Biochemist: A methionine on the target sits right against the nanobody's framework, outside the loops. What are these two proteins?

The target is the flagellar secretion chaperone FliS from Xanthomonadaceae: MTNRTKGTPIPVCEPDPHAQVALLLQGAVHRGHIAGRALQSKDAKGCARAVMSALRIIDTLHAALDPRAGEIANRLQYLYSYVALRMLEGHGSSDPVPIAEATQLLAEIASGWAAIPLEQRAGPAIAA

The starting nanobody is: EVQLVESGGGLVQAGGSLRLSCVASGITLSNGNYAWYRQPPGNERDWVATINGDNPFYADSVKGRFTVSRDNAKNTLYLQMNSLEPEDTATYYCWDISRFIWGQGTLVTVSS

In silico complex, binder last:
């Protein structure tokens, strides 16, 4: 189990950049599901906390984007901003539908991220 | 250099009004997506309002009392706060959702 951070003294248990992004994406998906369930239970404060937590994770994902990755980075930034907007709209209107849409989009991003072949993960195009 | 700078905070009595400003530099505000957040003392940031193009959305706690607006000629986002309550005491931040840029905040204190 090798840490892919070059030049890091062994044994530094630092997750590789791809794994870090994968964990963040799964965390944001989890928070989206919590927010949706909170609305179904009429727990407005629970929804607010989950949405705000998801947005903090999305902010970290955005900060990890490498703008030099071109169109992929631009597309991910757009998708992250759309997710943030839809989560806020669902929270503000107490409507679980926009939150479910945002959560599903994050899950699709996470699935696509996890499917990147190992040999194509050499550079942190998004997690740099 | 891209910056959002909030101003207009201060001390106000309950029932009073304030208008916060968020001036953008290095970017042009447009029919984009912008939000106001607030952080009460000792608490996490809470969402207050979003303007999506010309369509505003508000947190339940501020509906009917707060109005978000934009003046593109002045490159400024506004938050008009009426009927202020002590619970509105917080540092208020503006946020460019599309660019993930936050301002530094302006403090609003509402006395009873």
């Amino acid at each position: 189990m090798t840490n892919r951070t070059k030049g890091t003294p062994i044994p530094v248990c630092e997750p590789d950049p791809h794994a870090q992004v994968a964990l963040l994406l799964q965390g944001a998906v989890h928070r989206g599901h919590i927010a949706g369930r909170a609305l179904q239970s009429k727990d407005a404060k629970g929804c607010a906390r989950a949405v705000m937590s998801a947005l903090r994770i999305i902010d970290t994902l955005h900060a990890a984007l490498d703008p030099r990755a071109g169109e992929i980075a631009n597309r991910l930034q757009y998708l992250y901003s759309y997710v943030a907007l839809r989560m806020l709209e669902g929270h503000g209107s107490s409507d679980p539908v926009p939150i479910a849409e945002a959560t599903q989009l994050l899950a699709e991003i996470a699935s696509g991220w996890a499917a990147i072949p190992l040999e194509q993960r050499a550079g942190p195009a998004i997690a740099a | 250099e891209v910056q959002l700078v909030e101003s207009g905070g201060g001390l106000v009595q309950a029932g009073g009004s304030l208008r916060l400003s968020c001036v953008a530099s290095g970017i042009t505000l447009s029919n984009g997506n912008y939000a106001w957040y607030r952080q009460p003392p000792g608490n996490e940031r809470d969402w207050v309002a979003t303007i999506n193009g010309d369509n505003p959305f508000y947190a339940d706690s501020v509906k009917g009392r707060f109005t978000v607006s934009r003046d593109n000629a002045k490159n400024t986002l506004y938050l008009q706060m009426n009927s202020l309550e002590p619970e509105d005491t917080a540092t208020y931040y503006c946020w460019d959702i599309s660019r993930f840029i936050w301002g530094q905040g302006t403090l609003v204190t509402v006395s009873s």

Structural biologist: That is Met52 of FliS, part of a helical surface met by both framework and loops. Nanobody numbering here simply runs along the chain. Every structure is a prediction, and every verdict on binding is drawn from those models, with nothing measured.

Biochemist: The first step is I97V/S98T, in CDR3. The nanobody's Ile97 rests on FliS Ser81, and its Ser98 makes a backbone hydrogen bond to FliS Gln77.

Structural biologist: The pair is predicted to destabilize the complex. Val97 meets the target's Leu85 instead, and Thr98 only grazes Gln77 and Ser81, without the bond. The loop may sit differently, though this step cannot separate the mutations.

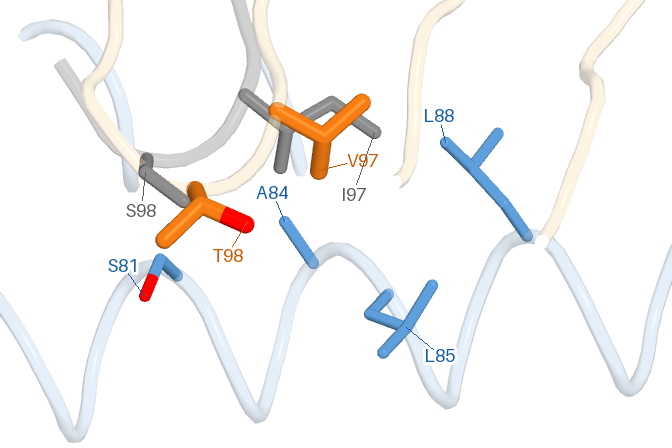
I97V/S98T near FliS Ser81 and Leu85, with old side chains gray, new ones orange and target residues blue. These views use one predicted model apiece and draw its polar contacts as dashes; the text goes by what most predictions agree on, which may be fewer bonds.

Biochemist: Back to the start, still our baseline. What about F57D, where the CDR2 phenylalanine lies against FliS Glu89?

Structural biologist: A large predicted loss, with no reliable placement of the nanobody. Aspartate removes the ring and would put negative charge beside a glutamate; both probably hurt.

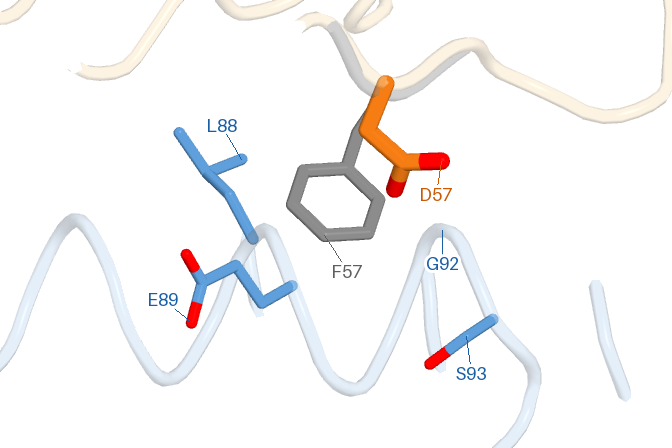
F57D laid onto the earlier pose, near FliS Glu89 and Gly92.

Biochemist: I97L/F100M changes the isoleucine on FliS Ser81 and the CDR3 ring touching the target's Ile58, Asp59, His62, Tyr80 and Ser81.

Structural biologist: Predicted affinity is far lower, and the pose becomes uncertain. Both replacements are hydrophobic, so shape may matter, at either position or both.

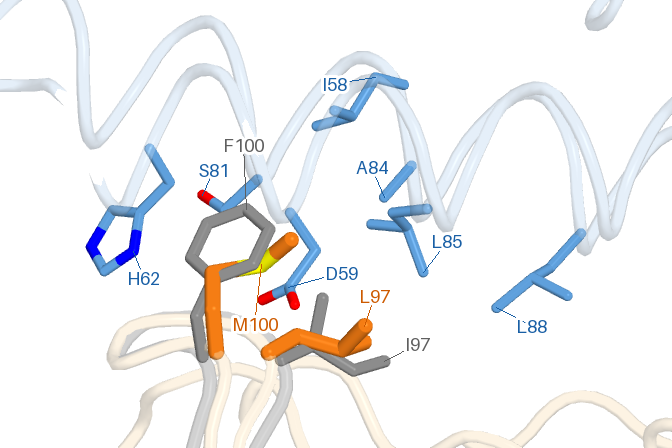
I97L/F100M near FliS Ile58, His62, Ser81 and Leu85.

Biochemist: And T50F? This CDR2 threonine only brushes FliS Leu85 and Leu88.

Structural biologist: It is computed to be unfavorable. Phe50 reaches both leucines and the target's Glu89, but the framework's Lys63 loses its hydrogen bond to the backbone of FliS Gly92. The added bulk may nudge the nanobody out of position.

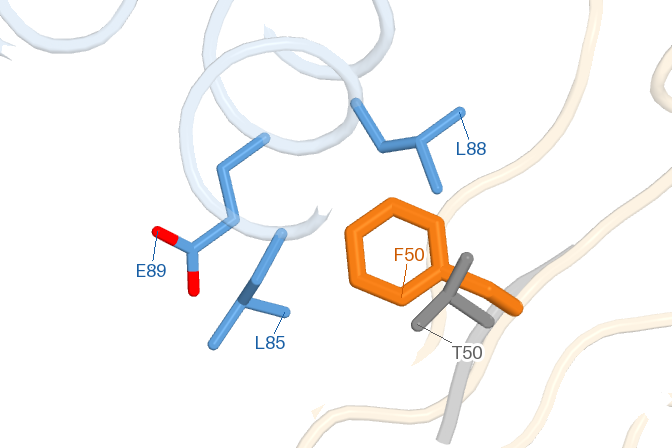
T50F beside FliS Leu85, Leu88 and Glu89.

Biochemist: What does S98T do alone, given the serine's backbone bond to FliS Gln77?

Structural biologist: Predicted affinity is essentially unchanged, so the baseline stays. Thr98 keeps the bond. That points to I97V, alone or in combination, as the source of the earlier loss.

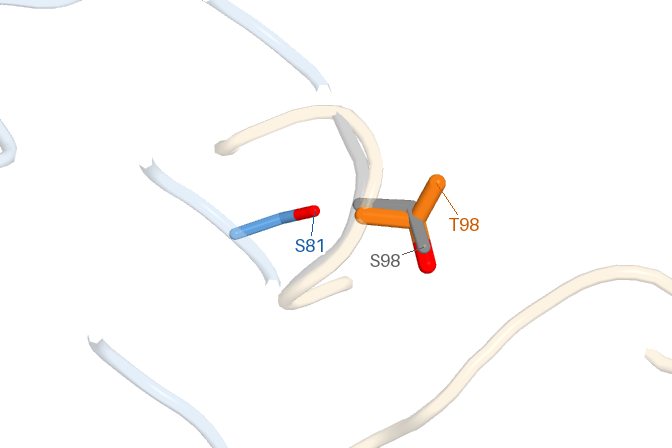
S98T beside FliS Ser81.

Biochemist: In CDR1, N33M replaces an asparagine that hardly reaches FliS Leu85.

Structural biologist: It is predicted to destabilize the complex severely. Met33 does settle against Leu85, but the nanobody loses the hydrogen bonds from its Asn52 to FliS Glu89 and from its Lys63 to FliS Gly92. The longer side chain seems to gain its contact at their expense.

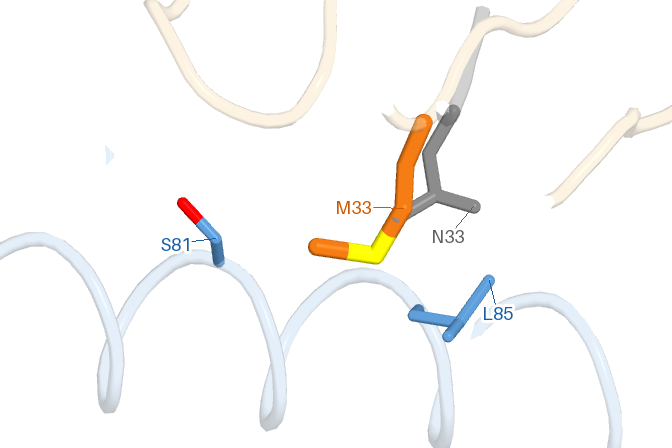
N33M near FliS Ser81 and Leu85.

Biochemist: S98R returns to the serine whose backbone binds FliS Gln77.

Structural biologist: The predicted loss is large, and no dependable pose emerges. A long, charged side chain may not fit where the backbone approaches the helix so closely.

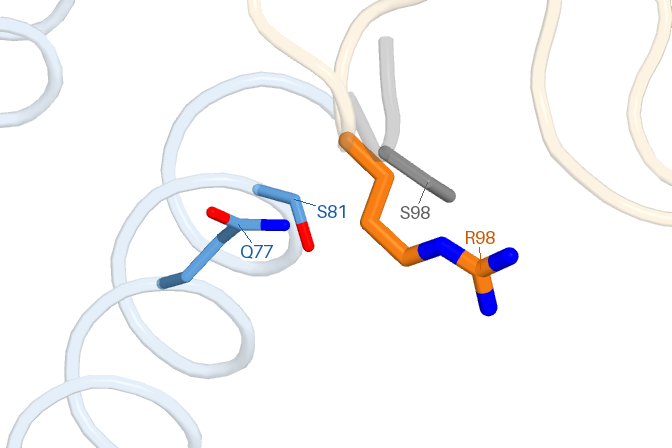
S98R laid onto the earlier pose, near FliS Gln77 and Ser81.

Biochemist: How about F57Y/S98L, changing the ring on FliS Glu89 along with that serine at Gln77?

Structural biologist: Together they are computed to be strongly unfavorable, and the docking is unresolved. Either the added hydroxyl or the bulky, nonpolar leucine could be responsible.

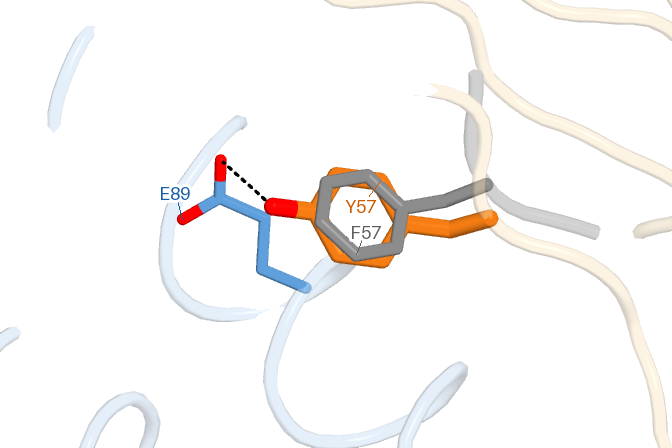
F57Y beside FliS Glu89.

Biochemist: F100S swaps the ring lying among FliS Ile58, Asp59, His62, Tyr80 and Ser81 for serine.

Structural biologist: Predicted affinity falls sharply, leaving no trustworthy pose. Serine is presumably too small to span that patch.

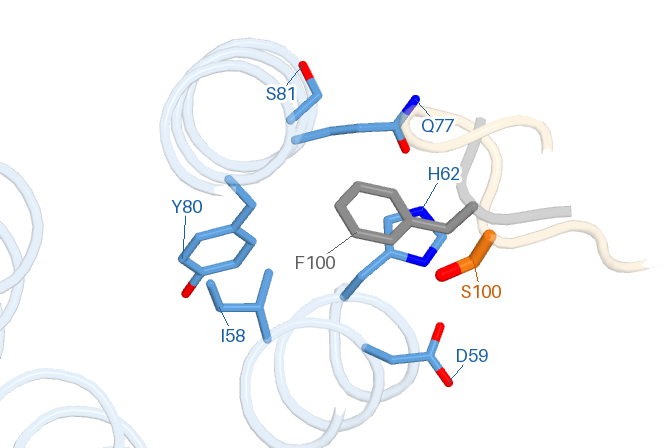
F100S laid onto the earlier pose, near FliS Ile58, His62 and Tyr80.

Biochemist: And I97Q, at the isoleucine resting on FliS Ser81?

Structural biologist: A large predicted loss, again without a clear binding mode. The target's Ala84, Leu85 and Leu88 are nearby, and a polar amide probably suits those hydrophobic surroundings poorly.

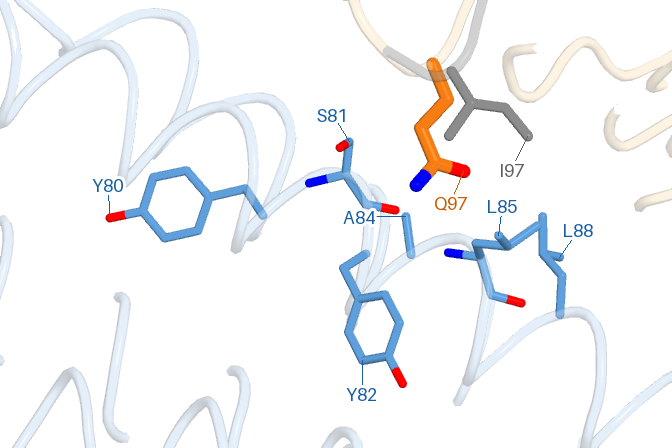
I97Q laid onto the earlier pose, near FliS Ser81, Ala84 and Leu85.

Biochemist: F57K puts a positive charge where the phenylalanine meets FliS Glu89.

Structural biologist: That is computed to be highly unfavorable. Lys57 ends up near the target's Arg86, a like charge, and the hydrogen bonds from the nanobody's Asn52 and Lys63 disappear. With both acid and base faring badly, this spot seems to prefer an uncharged ring.

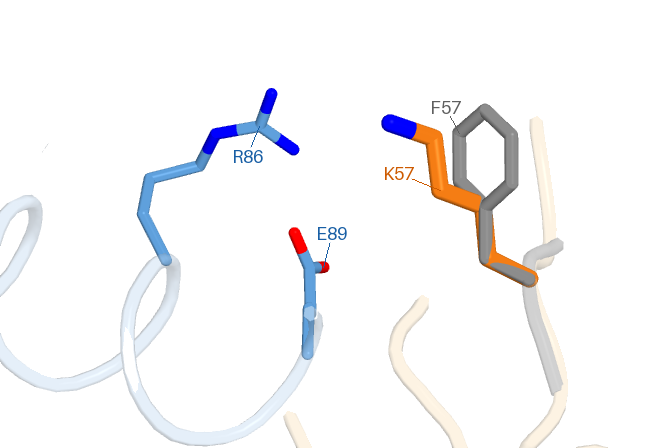
F57K near FliS Arg86 and Glu89, with the old binder laid onto the new pose.

Biochemist: Next is S98N, again at the serine with the backbone bond to FliS Gln77.

Structural biologist: It is predicted to stabilize the complex, and becomes the baseline. The bond persists, and the nanobody's Phe100 now touches Gln77 as well. A compact polar residue may help seat the loop, consistent with threonine being tolerated and arginine not.

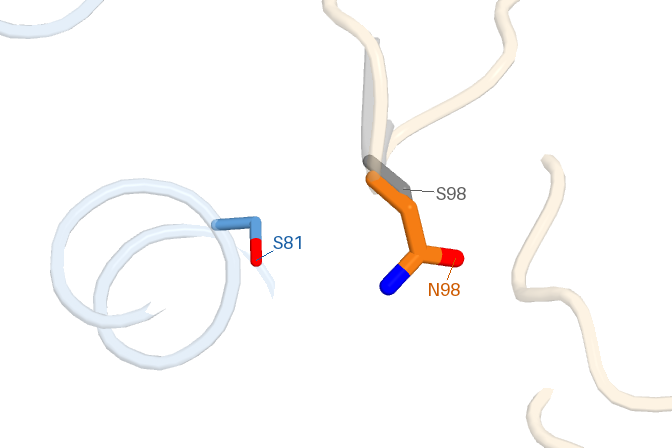
S98N beside FliS Ser81.

Biochemist: With Asn98 in place, the nanobody's Phe100 touches FliS Ile58, His62, Gln77, Tyr80 and Ser81. What does F100D do?

Structural biologist: Predicted affinity is much lower, and the model cannot settle on a pose. Aspartate gives up the ring's surface and would bring negative charge near the target's Asp59.

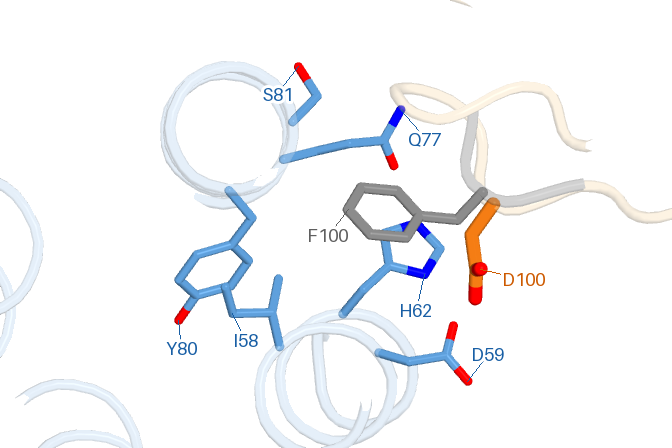
F100D laid onto the earlier pose, near FliS Asp59, His62 and Tyr80.

Biochemist: F100I offers that same patch a branched hydrophobic side chain.

Structural biologist: It brings a large predicted loss and no credible docking. Hydrophobicity alone is apparently insufficient; isoleucine lacks the ring's reach and flat face.

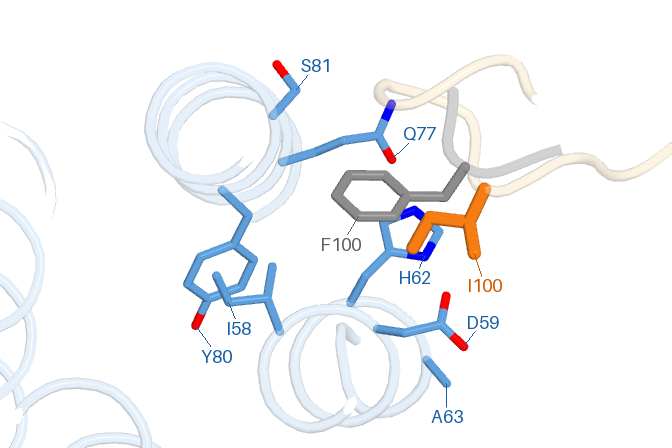
F100I laid onto the earlier pose, near FliS Ile58, His62 and Tyr80.

Biochemist: And F100L, with the branch one carbon farther out?

Structural biologist: It is predicted to destabilize the complex greatly. Leu100 keeps FliS His62, Tyr80 and Ser81 but misses Ile58 and Gln77. Farther away, the nanobody's Phe57 leaves FliS Glu89 and its Lys63 bond breaks, suggesting that the ring steadies the whole interface.

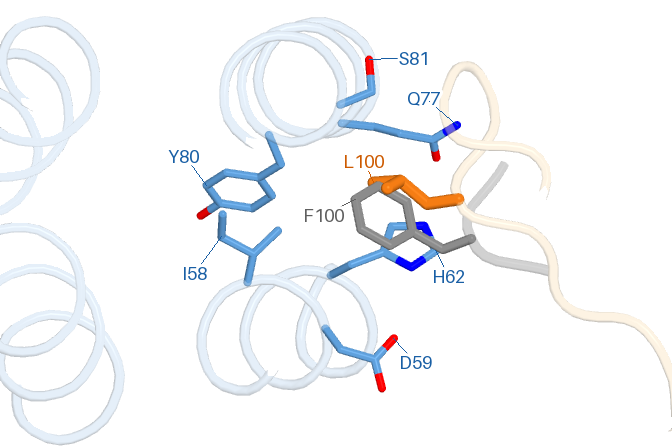
F100L among FliS Ile58, His62, Tyr80 and Ser81.

Biochemist: F100Q trades the same ring contacts for a side chain that can hydrogen-bond.

Structural biologist: The result is computed to be very unfavorable, with the placement in doubt. A flexible amide probably cannot replace a rigid aromatic surface.

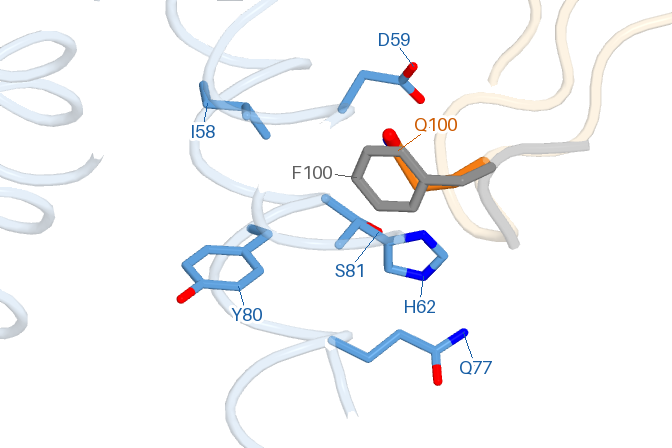
F100Q among FliS Asp59, His62, Gln77 and Tyr80.

Biochemist: Next door, R99Y replaces a CDR3 arginine that only skims FliS His62 and Gln77.

Structural biologist: Predicted affinity is lower. Tyr99 is just as peripheral. The nanobody's Ile97 gains a backbone bond to FliS Ser81, while its Phe100 loses touch with Gln77. A small loop shift is plausible, but these contacts do not clearly explain the loss.

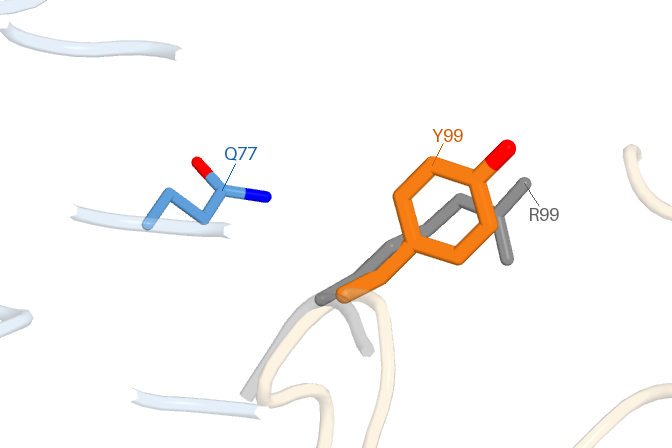
R99Y beside FliS Gln77.

Biochemist: What about P56T? That CDR2 proline has no lasting contact with FliS.

Structural biologist: A predicted gain, so it joins Asn98 in the baseline. Thr56 also stays clear of the target, but the framework's Trp47 now reaches FliS Met52. Removing proline's backbone constraint may let the nanobody settle differently, an indirect effect at most.

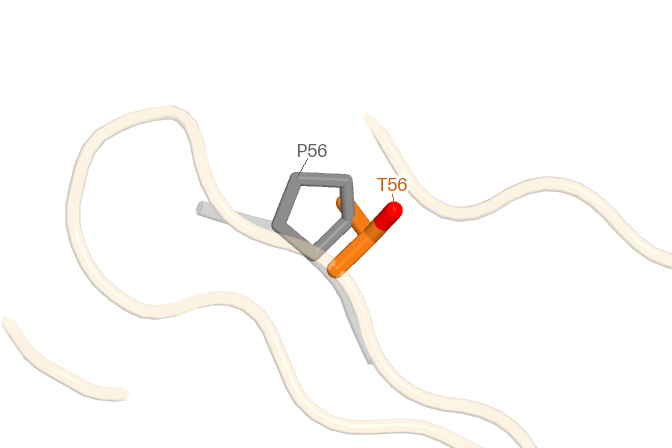
P56T, with no target residue close enough to be drawn.

Biochemist: G32N/F100Y changes a CDR1 glycine with no stable target contact, and the ring on FliS Ile58, His62, Gln77, Tyr80 and Ser81.

Structural biologist: Predicted affinity is higher, and both mutations are kept. Tyr100 lies against FliS Asp59 and His62 and hydrogen-bonds to Asp59, while Asn32 stays off the target. The backbones of the nanobody's Ile97 and Asn98 gain bonds to FliS Ser81, and its Phe57 reaches FliS Ser93. A ring with a hydroxyl for the aspartate is an appealing explanation, but neither mutation appears alone, so the credit stays with the pair.

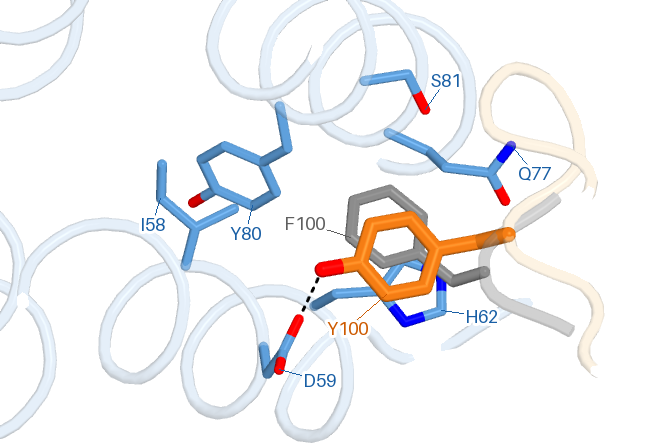
F100Y among FliS Ile58, Asp59, His62 and Tyr80.

Biochemist: Which design comes out best overall?

Structural biologist: The one carrying G32N/P56T/S98N/F100Y, with a large predicted gain over the start and a confidently modelled interface.

Its sequence is: EVQLVESGGGLVQAGGSLRLSCVASGITLSNNNYAWYRQPPGNERDWVATINGDNTFYADSVKGRFTVSRDNAKNTLYLQMNSLEPEDTATYYCWDINRYIWGQGTLVTVSS

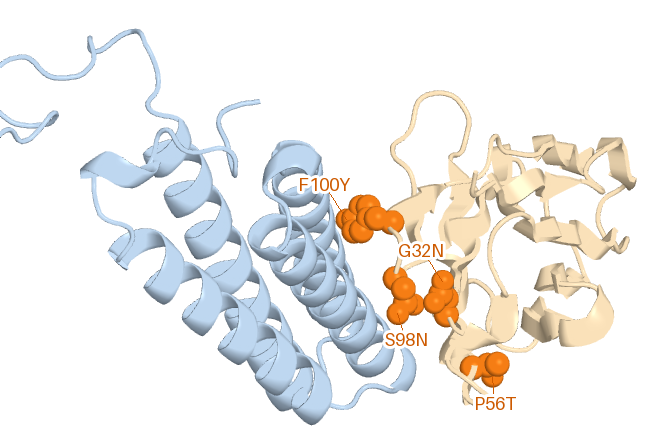
The final complex, with FliS pale blue, the nanobody pale orange and side chains that differ from the start as orange spheres.

Biochemist: So what does FliS want from a binder?

Structural biologist: In CDR3, the predictions favor an aromatic ring at 100, against the target's Asp59 and His62. They favor isoleucine at 97, on FliS Ser81 and Leu85, and a compact polar residue at 98, preferably asparagine, whose backbone binds FliS Gln77 and Ser81. In CDR2, they favor Phe57 against the target's Glu89, with the nanobody's Asn52 hydrogen-bonded to that glutamate. Away from the interface, threonine is preferred to proline at 56.

The framework contributes too, though no step varies it. Its Tyr37 and Trp47 cover FliS Met52, and Trp47 also meets FliS Leu88, His91 and Gly92. Its Lys63 binds the Gly92 backbone, and in the final model its Glu44 forms a salt bridge with FliS Arg56.

On the nanobody, the predictions argue against nonaromatic residues at 100, either charge at 57, glutamine at 97, arginine at 98 and tyrosine at 99. They also disfavor extra bulk at 33 or 50, where added hydrophobic contact comes with lost hydrogen bonds elsewhere.